# Fitting a nanobody to a helical DUF982 protein

Our starting design is a nanobody of 115 residues, sitting against a helical surface of a DUF982 domain-containing protein from Nitrobacteraceae. Every structure and binding effect here is computed, not measured.

Here is the target, possibly one domain of the protein: MGQMQRFEETEASTFTPVSLGYRQMASSLGKKASMSSDPREIRDLLDLAKSWLLLAENEELMASEARSMSARF

And here is the starting nanobody: EVQLVESGGGLVQTGDSLRLSCAASGSLSDIKMMAWFRQAPGKQRELVARVFGSDNTWYADFAKVRFTISRDTAKQTVYLQMSSLRPEDTAVYYCAVIDGDKLYWGQGTQVTVSS

In silico complex, binder last:
Amino acid sequence: MGQMQRFEETEASTFTPVSLGYRQMASSLGKKASMSSDPREIRDLLDLAKSWLLLAENEELMASEARSMSARF
Amino acid sequence: EVQLVESGGGLVQTGDSLRLSCAASGSLSDIKMMAWFRQAPGKQRELVARVFGSDNTWYADFAKVRFTISRDTAKQTVYLQMSSLRPEDTAVYYCAVIDGDKLYWGQGTQVTVSS
């Protein structure tokens, strides 16, 4: 059966142990926000969750770029 | 465009304290988070501490006891007070800021802790 090459990796597929930890923190905050009835608390929790996601995405991008540079050499 | 300038690094002895500073300037809109990372030779850059808003802090386990992050919102400056420094704290320390939806980095300041 076909020996299909993997087509491509997206930035989302380059998770690292560090970035997954950040994403779990963001998920926890999203859960807390969904249980709150205070609009200001919801906004603060979601803004904090987004900050963790930005740190996770940066970690994943740096890991992806390092892998791409290695593949060229 | 956000510019970050770190200062306060240097060569110190085991047991000394240092205070790192990082001032944010430029076209600032809404700084949500300020943070310190470090990168030791041959290691990956790691998060040391971050402050969200003015006082919502988080620390990596190695930093919880010996390091304190703080923010001066009026100066848009973040500090890292480091105490009881050890040789394993030797690294380049980088300031990082989330302004709006973008993450910005400083150029880093060297901290070297000798025995």

We number sequentially along each chain, without an antibody scheme.

In CDR1, K32 forms a salt bridge with target D47, and M33 rests on target L55. In CDR2, F52 lies against target D47, L48 and S51, while R50 and W58 meet target W52, with W58 also reaching target M25. In CDR3, I98 covers target S51 and L54, D101 pairs with target K50, and L103 meets target N58. The framework joins in: F37 touches target L55, R45 target M62, and L47 target Y22 and W52.

Each mutant is made from, and compared with, the best design so far, which I'll call the parent sequence. Mutations always refer to the binder.

## 1. M33Y+I98V

For the M33Y+I98V mutant, predicted affinity declines sharply. Binder M33 and I98 normally cover target S51, L54 and L55, but now no reliable binding mode emerges. Tyrosine may crowd this patch, or valine may fall short of it; we can't separate the two.

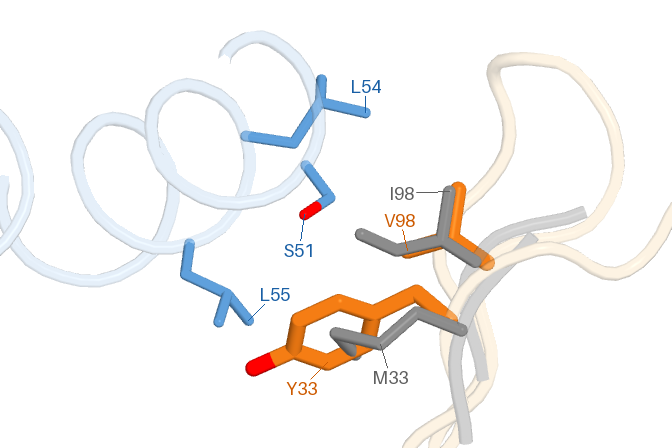
M33Y+I98V overlaid on the parent's pose near target S51, L54 and L55, with old side chains gray, new ones orange and target residues blue. Dashes in these pictures mark polar contacts in a single prediction; only those that persist from model to model count as bonds in the text.

## 2. F52L

Following F52L, the binder is expected to hold the target far less tightly. The phenylalanine in CDR2 lies across target D47, L48 and S51, and with leucine the complex becomes uncertain. Leucine is also hydrophobic, so the flat ring may be what matters.

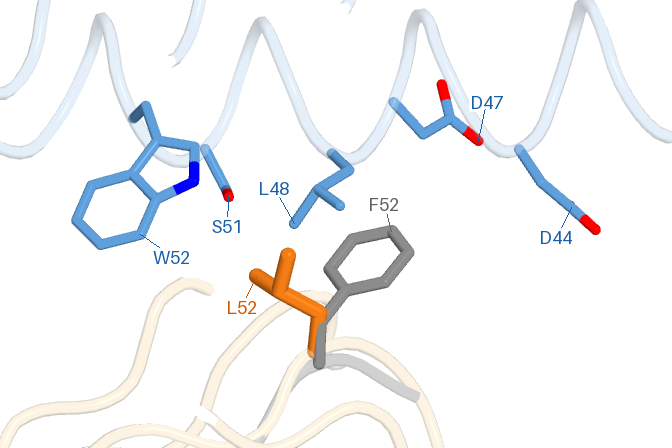
F52L overlaid on the parent's pose near target D47, L48 and S51.

## 3. F52V

If you make F52V, predicted binding goes down steeply. Again the binder has no dependable placement. Valine is shorter still, and probably cannot span target D47, L48 and S51 as the ring does.

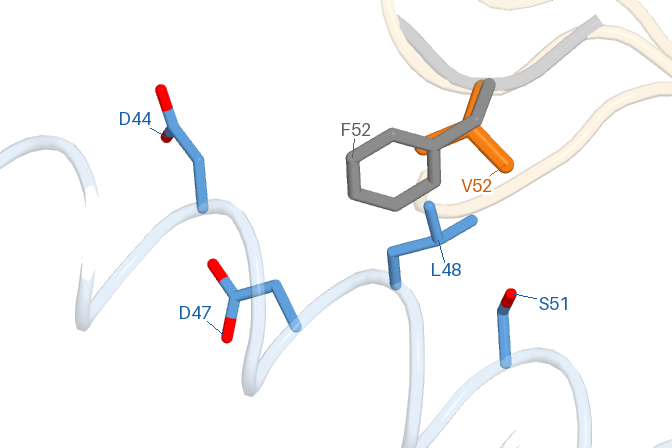
F52V overlaid on the parent's pose near target D47, L48 and S51.

## 4. F52H+D101W

With F52H+D101W, modelled binding improves. Histidine keeps a ring against target D47 and L48 and adds a hydrogen bond to target S51. In CDR3, tryptophan gives up the salt bridge to target K50 and instead spreads over target D47, K50 and L54. Lysine's long carbon stem can make a good surface for an aromatic ring. Either mutation could be responsible, and both enter the parent sequence.

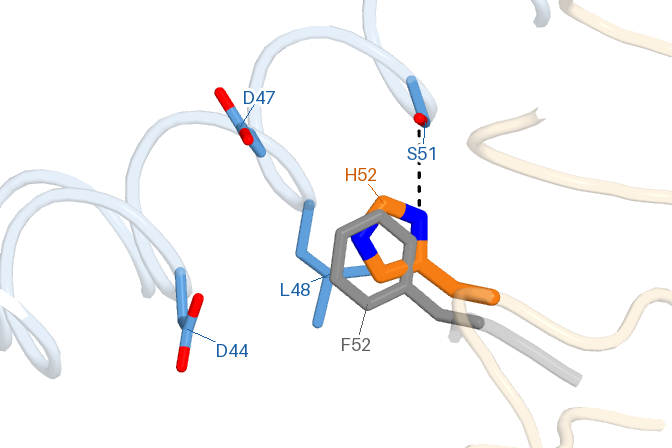
F52H beside target D44, D47, L48 and S51.

## 5. H52F+K102N

If the binder takes on H52F+K102N, its engagement is predicted to be badly impaired. No convincing complex forms. Phenylalanine cannot make histidine's hydrogen bond to target S51, but the starting design managed without it. So the CDR3 change may matter too, although binder K102 has no lasting target contact.

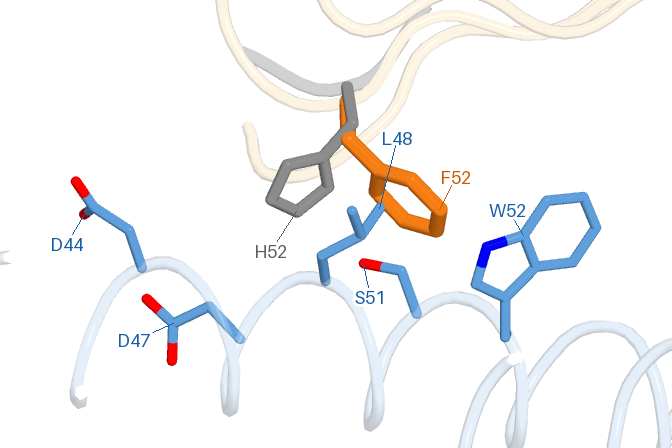
H52F overlaid on the parent's pose near target D47, L48 and S51.

## 6. W101V+K102D

If I had to sum up the prediction for W101V+K102D, it'd be much worse. The binder's position becomes unclear. Valine removes the broad ring covering target D47, K50 and L54, while aspartate reverses the neighboring charge in CDR3. Either could hurt.

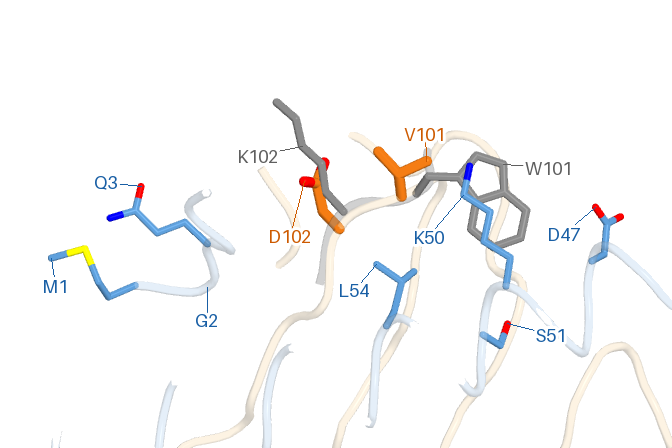
W101V+K102D with target D47, K50, L54 and the N-terminal M1, G2 and Q3.

## 7. K102S

For the K102S mutant, computed affinity falls a long way. This mutation alone leaves the complex unresolved, yet the lysine makes no consistent contact with the target, so contacts don't explain it. Perhaps K102 supports the loop's shape or the binder's charge balance. Its loss could also have contributed in the previous two mutants.

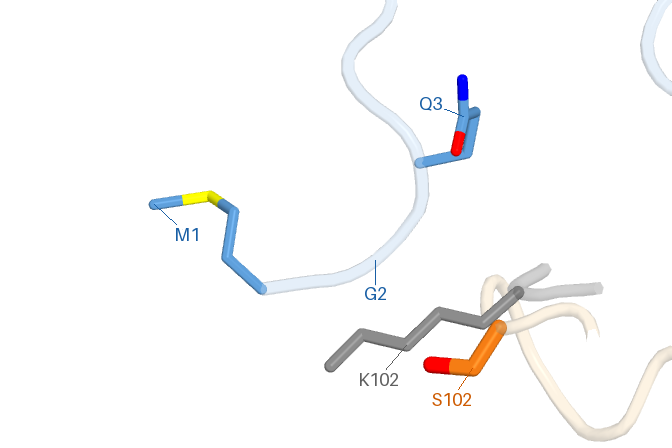
K102S overlaid on the parent's pose near target M1, G2 and Q3.

## 8. L103F

Following L103F, we expect much looser binding. Leucine in CDR3 sits against target N58, whereas the phenylalanine mutant finds no trustworthy fit. A wide, rigid ring may be too much for this spot.

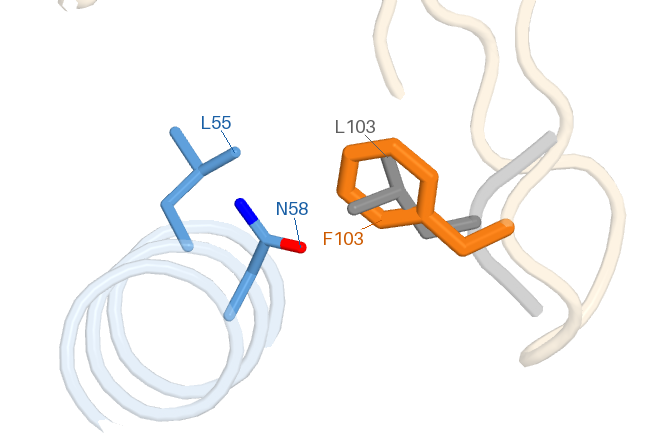
L103F overlaid on the parent's pose near target L55 and N58.

## 9. K32G+I98P

Make K32G+I98P, and predicted binding goes down. The nanobody docks differently. Glycine loses the salt bridge to target D47, and binder position 98 moves from target S51 and L54 to target Y22, W52 and L55. Both glycine and proline alter backbone preferences, so either might reshape its loop.

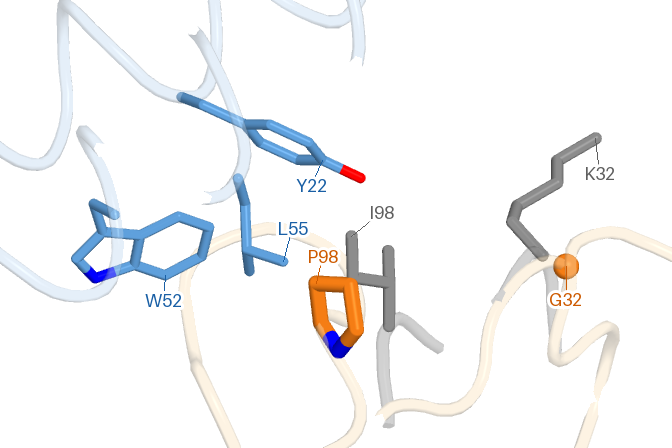
K32G+I98P near target Y22, W52 and L55, with the old binder overlaid on the new pose.

## 10. H52N

With H52N, modelled binding suffers severely. Asparagine could in principle replace histidine's hydrogen bond to target S51, but no credible complex appears. Together with leucine and valine, this suggests that the surface around target D47 and L48 needs a ring against it.

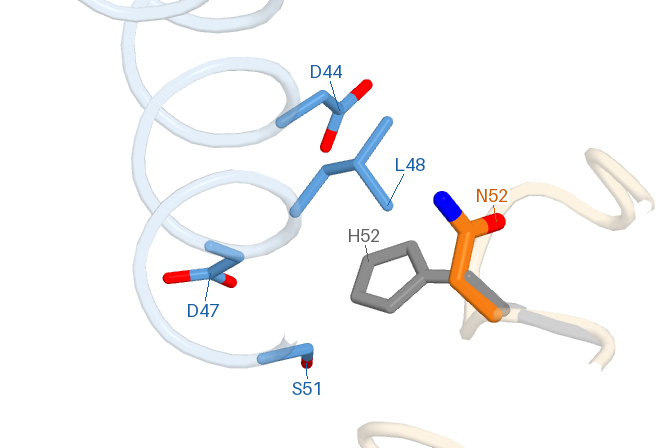
H52N overlaid on the parent's pose near target D47, L48 and S51.

## 11. R50M+N56T

If the binder takes on R50M+N56T, its predicted engagement is enhanced. Both sit in CDR2. Methionine meets target W52 just as arginine does, and threonine, like asparagine, only grazes target L48. The contacts therefore don't explain the gain, though a flexible, uncharged side chain may be easier to bury here. We carry both forward without knowing which helps.

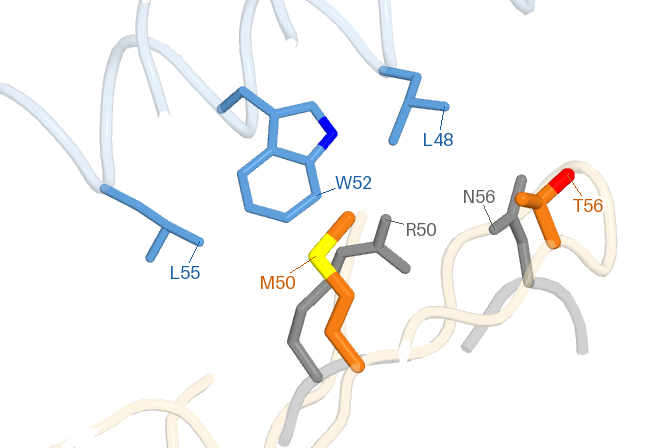
R50M+N56T near target L48, W52 and L55.

## 12. M50F+I98H

My summary of the prediction for M50F+I98H is far worse. Phenylalanine extends methionine's contact with target W52 to target L48 and L55. Histidine keeps isoleucine's partners, target S51 and L54, and hydrogen-bonds to the serine. But binder K32 loses its salt bridge, and binder W101 comes away from target D47 and K50. The new rings may gain locally while prying the neighboring interface open.

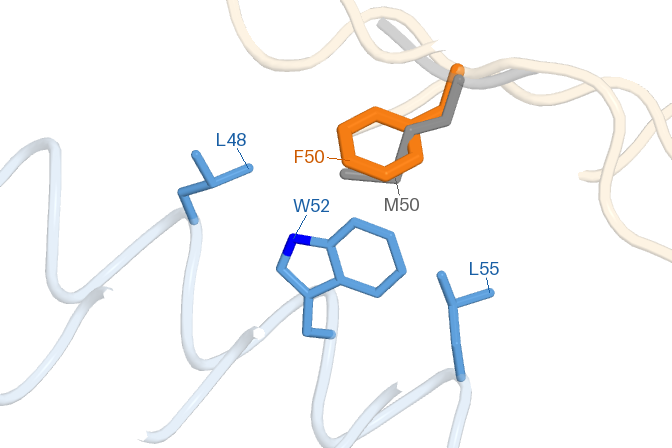
M50F beside target L48, W52 and L55.

## 13. K32R

For the K32R mutant, predicted affinity declines. Arginine keeps the salt bridge to target D47, but lacks the close packing that lysine also makes there in the parent sequence. Charge alone seems insufficient at this CDR1 position.

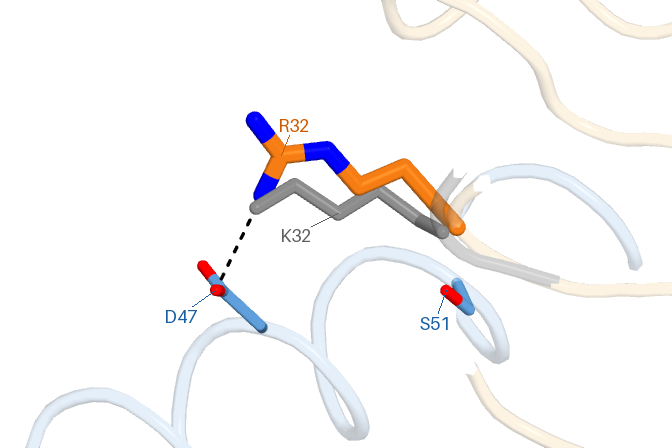
K32R beside target D47 and S51.

## 14. M50R+W101N

Following M50R+W101N, the binder is expected to bind far less tightly. It has no well-defined placement. Arginine against target W52 worked in earlier parents, so I suspect the small, polar asparagine, which would struggle to cover target D47, K50 and L54. The pairing leaves that unproven.

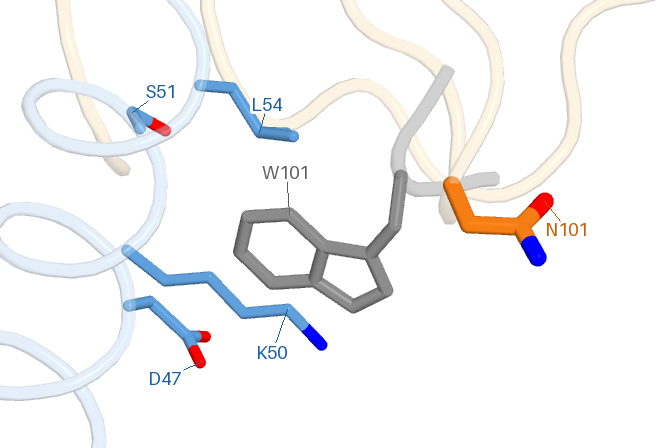
W101N overlaid on the parent's pose near target D47, K50, S51 and L54.

## 15. W101V

If you make W101V alone, computed binding goes down. Valine only brushes target K50 and L54 and no longer reaches target D47. Here the tryptophan's contribution is isolated, and its breadth appears to matter beyond being hydrophobic.

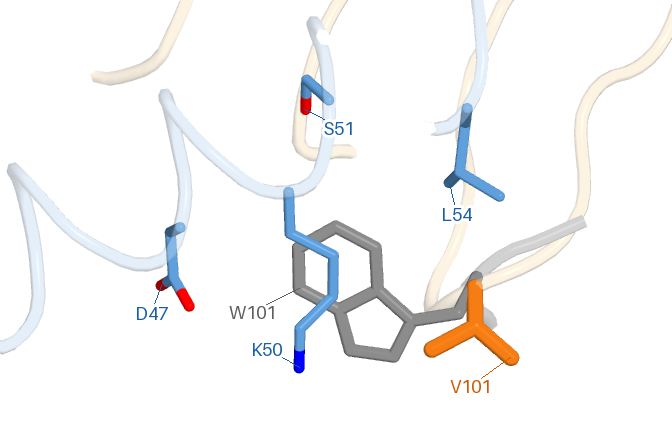
W101V beside target D47, K50, S51 and L54.

## 16. W58R+L103M

With W58R+L103M, predicted binding suffers. Arginine in CDR2 scarcely reaches target M25 and W52, where tryptophan sits snugly, and binder L47 leaves target Y22. There are gains too: methionine adds target L54 to leucine's contacts with target L55 and N58, and binder W105 now leans on and hydrogen-bonds to that asparagine. A charge on the hydrophobic patch may outweigh them.

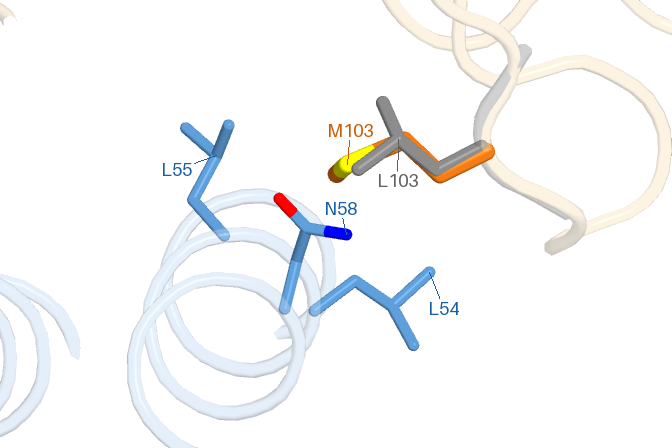
L103M beside target L54, L55 and N58.

## 17. W58I

If the binder takes on W58I, its engagement is predicted to be enhanced. Isoleucine keeps target W52 and trades target M25 for L48. Binder L47 loses target Y22, but binder Q44 gains target V18, R45 forms a salt bridge with target E59, and H52 nestles against target S51. A compact hydrophobic residue may let the whole binder settle better. W58I joins the parent sequence.

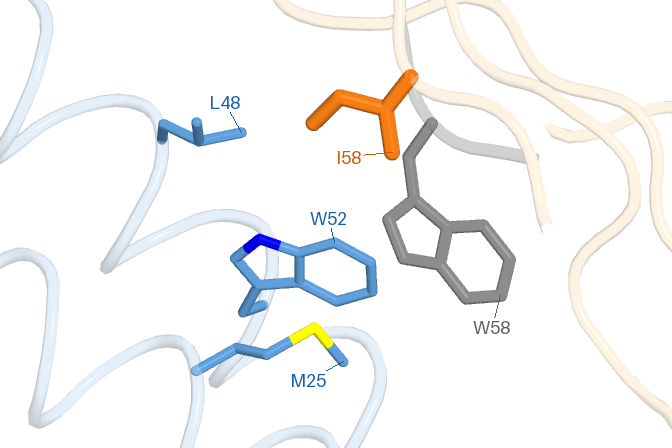
W58I beside target M25, L48 and W52.

## 18. I58N

In a word, the prediction for I58N is worse. The binder's new asparagine holds neither target L48 nor W52. Farther away, binder Q44 leaves target V18, and R45 loses both its salt bridge to target E59 and a hydrogen bond to target N58. Similar size apparently cannot replace nonpolar character.

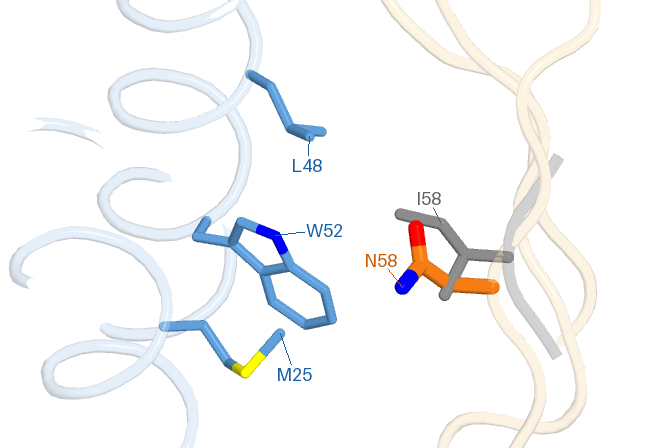
I58N beside target M25, L48 and W52.

## 19. M33T+W101G

For the M33T+W101G mutant, modelled affinity drops heavily. Threonine trades methionine's contact with target L55 for a hydrogen bond to target S51. Glycine merely skims target K50 and L54, where tryptophan also covers target D47 and S51. Binder H52 loses its hydrogen bond, and R45 its links to target N58 and E59. Losing tryptophan probably hurts, as with W101V, but M33T may contribute.

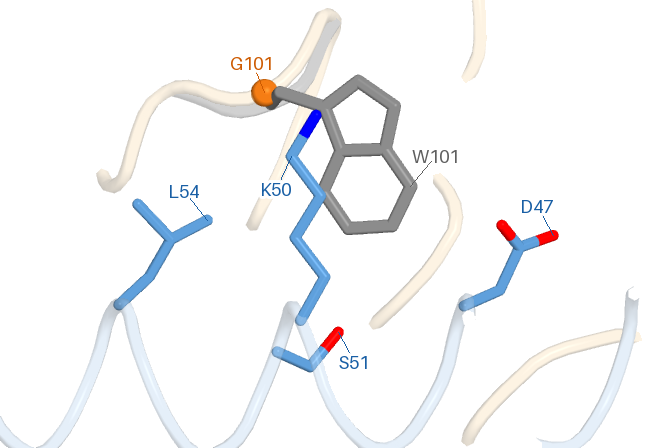
W101G beside target D47, K50, S51 and L54.

## What this target wants

The best design overall is mutant 17, which carries R50M+F52H+N56T+W58I+D101W. It is predicted to bind far better than the start, with a confidently modelled interface.

Its sequence is: EVQLVESGGGLVQTGDSLRLSCAASGSLSDIKMMAWFRQAPGKQRELVAMVHGSDTTIYADFAKVRFTISRDTAKQTVYLQMSSLRPEDTAVYYCAVIDGWKLYWGQGTQVTVSS

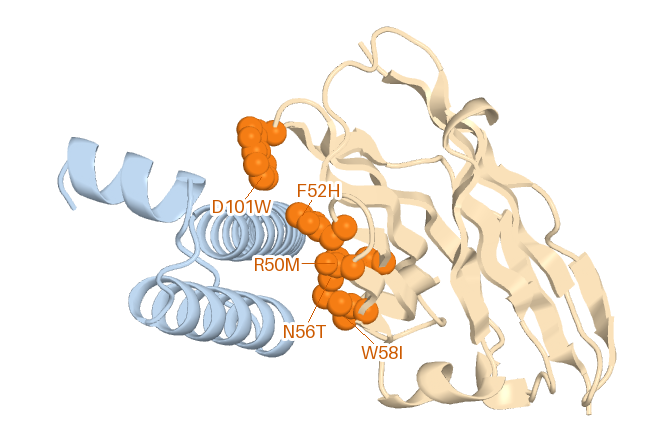
The whole final complex, with the target pale blue, the binder pale orange and side chains that differ from the start as orange spheres.

The predictions favor nonpolar coverage of target L48, W52, L54 and L55, supplied by binder M33, F37, L47, M50, I58, I98 and L103. Position 58 does best with a compact hydrophobic side chain. Mutants bringing new rings to binder positions 33, 50, 98 or 103 fare poorly, though only L103F is tested alone.

Rings are favored around target D47, K50 and S51. Binder position 52 suits histidine, which can both pack and hydrogen-bond, and position 101 suits a broad tryptophan.

Polar contacts complete the interface: binder K32 with target D47, despite the like charge of target R43 nearby; binder R45 with target N58 and E59; and binder W105 with target N58.

Finally, the predictions argue against giving up the ring at binder position 52, shrinking 101, making 58 polar, swapping K32 for arginine, or replacing K102, which seems to matter even without a steady target contact.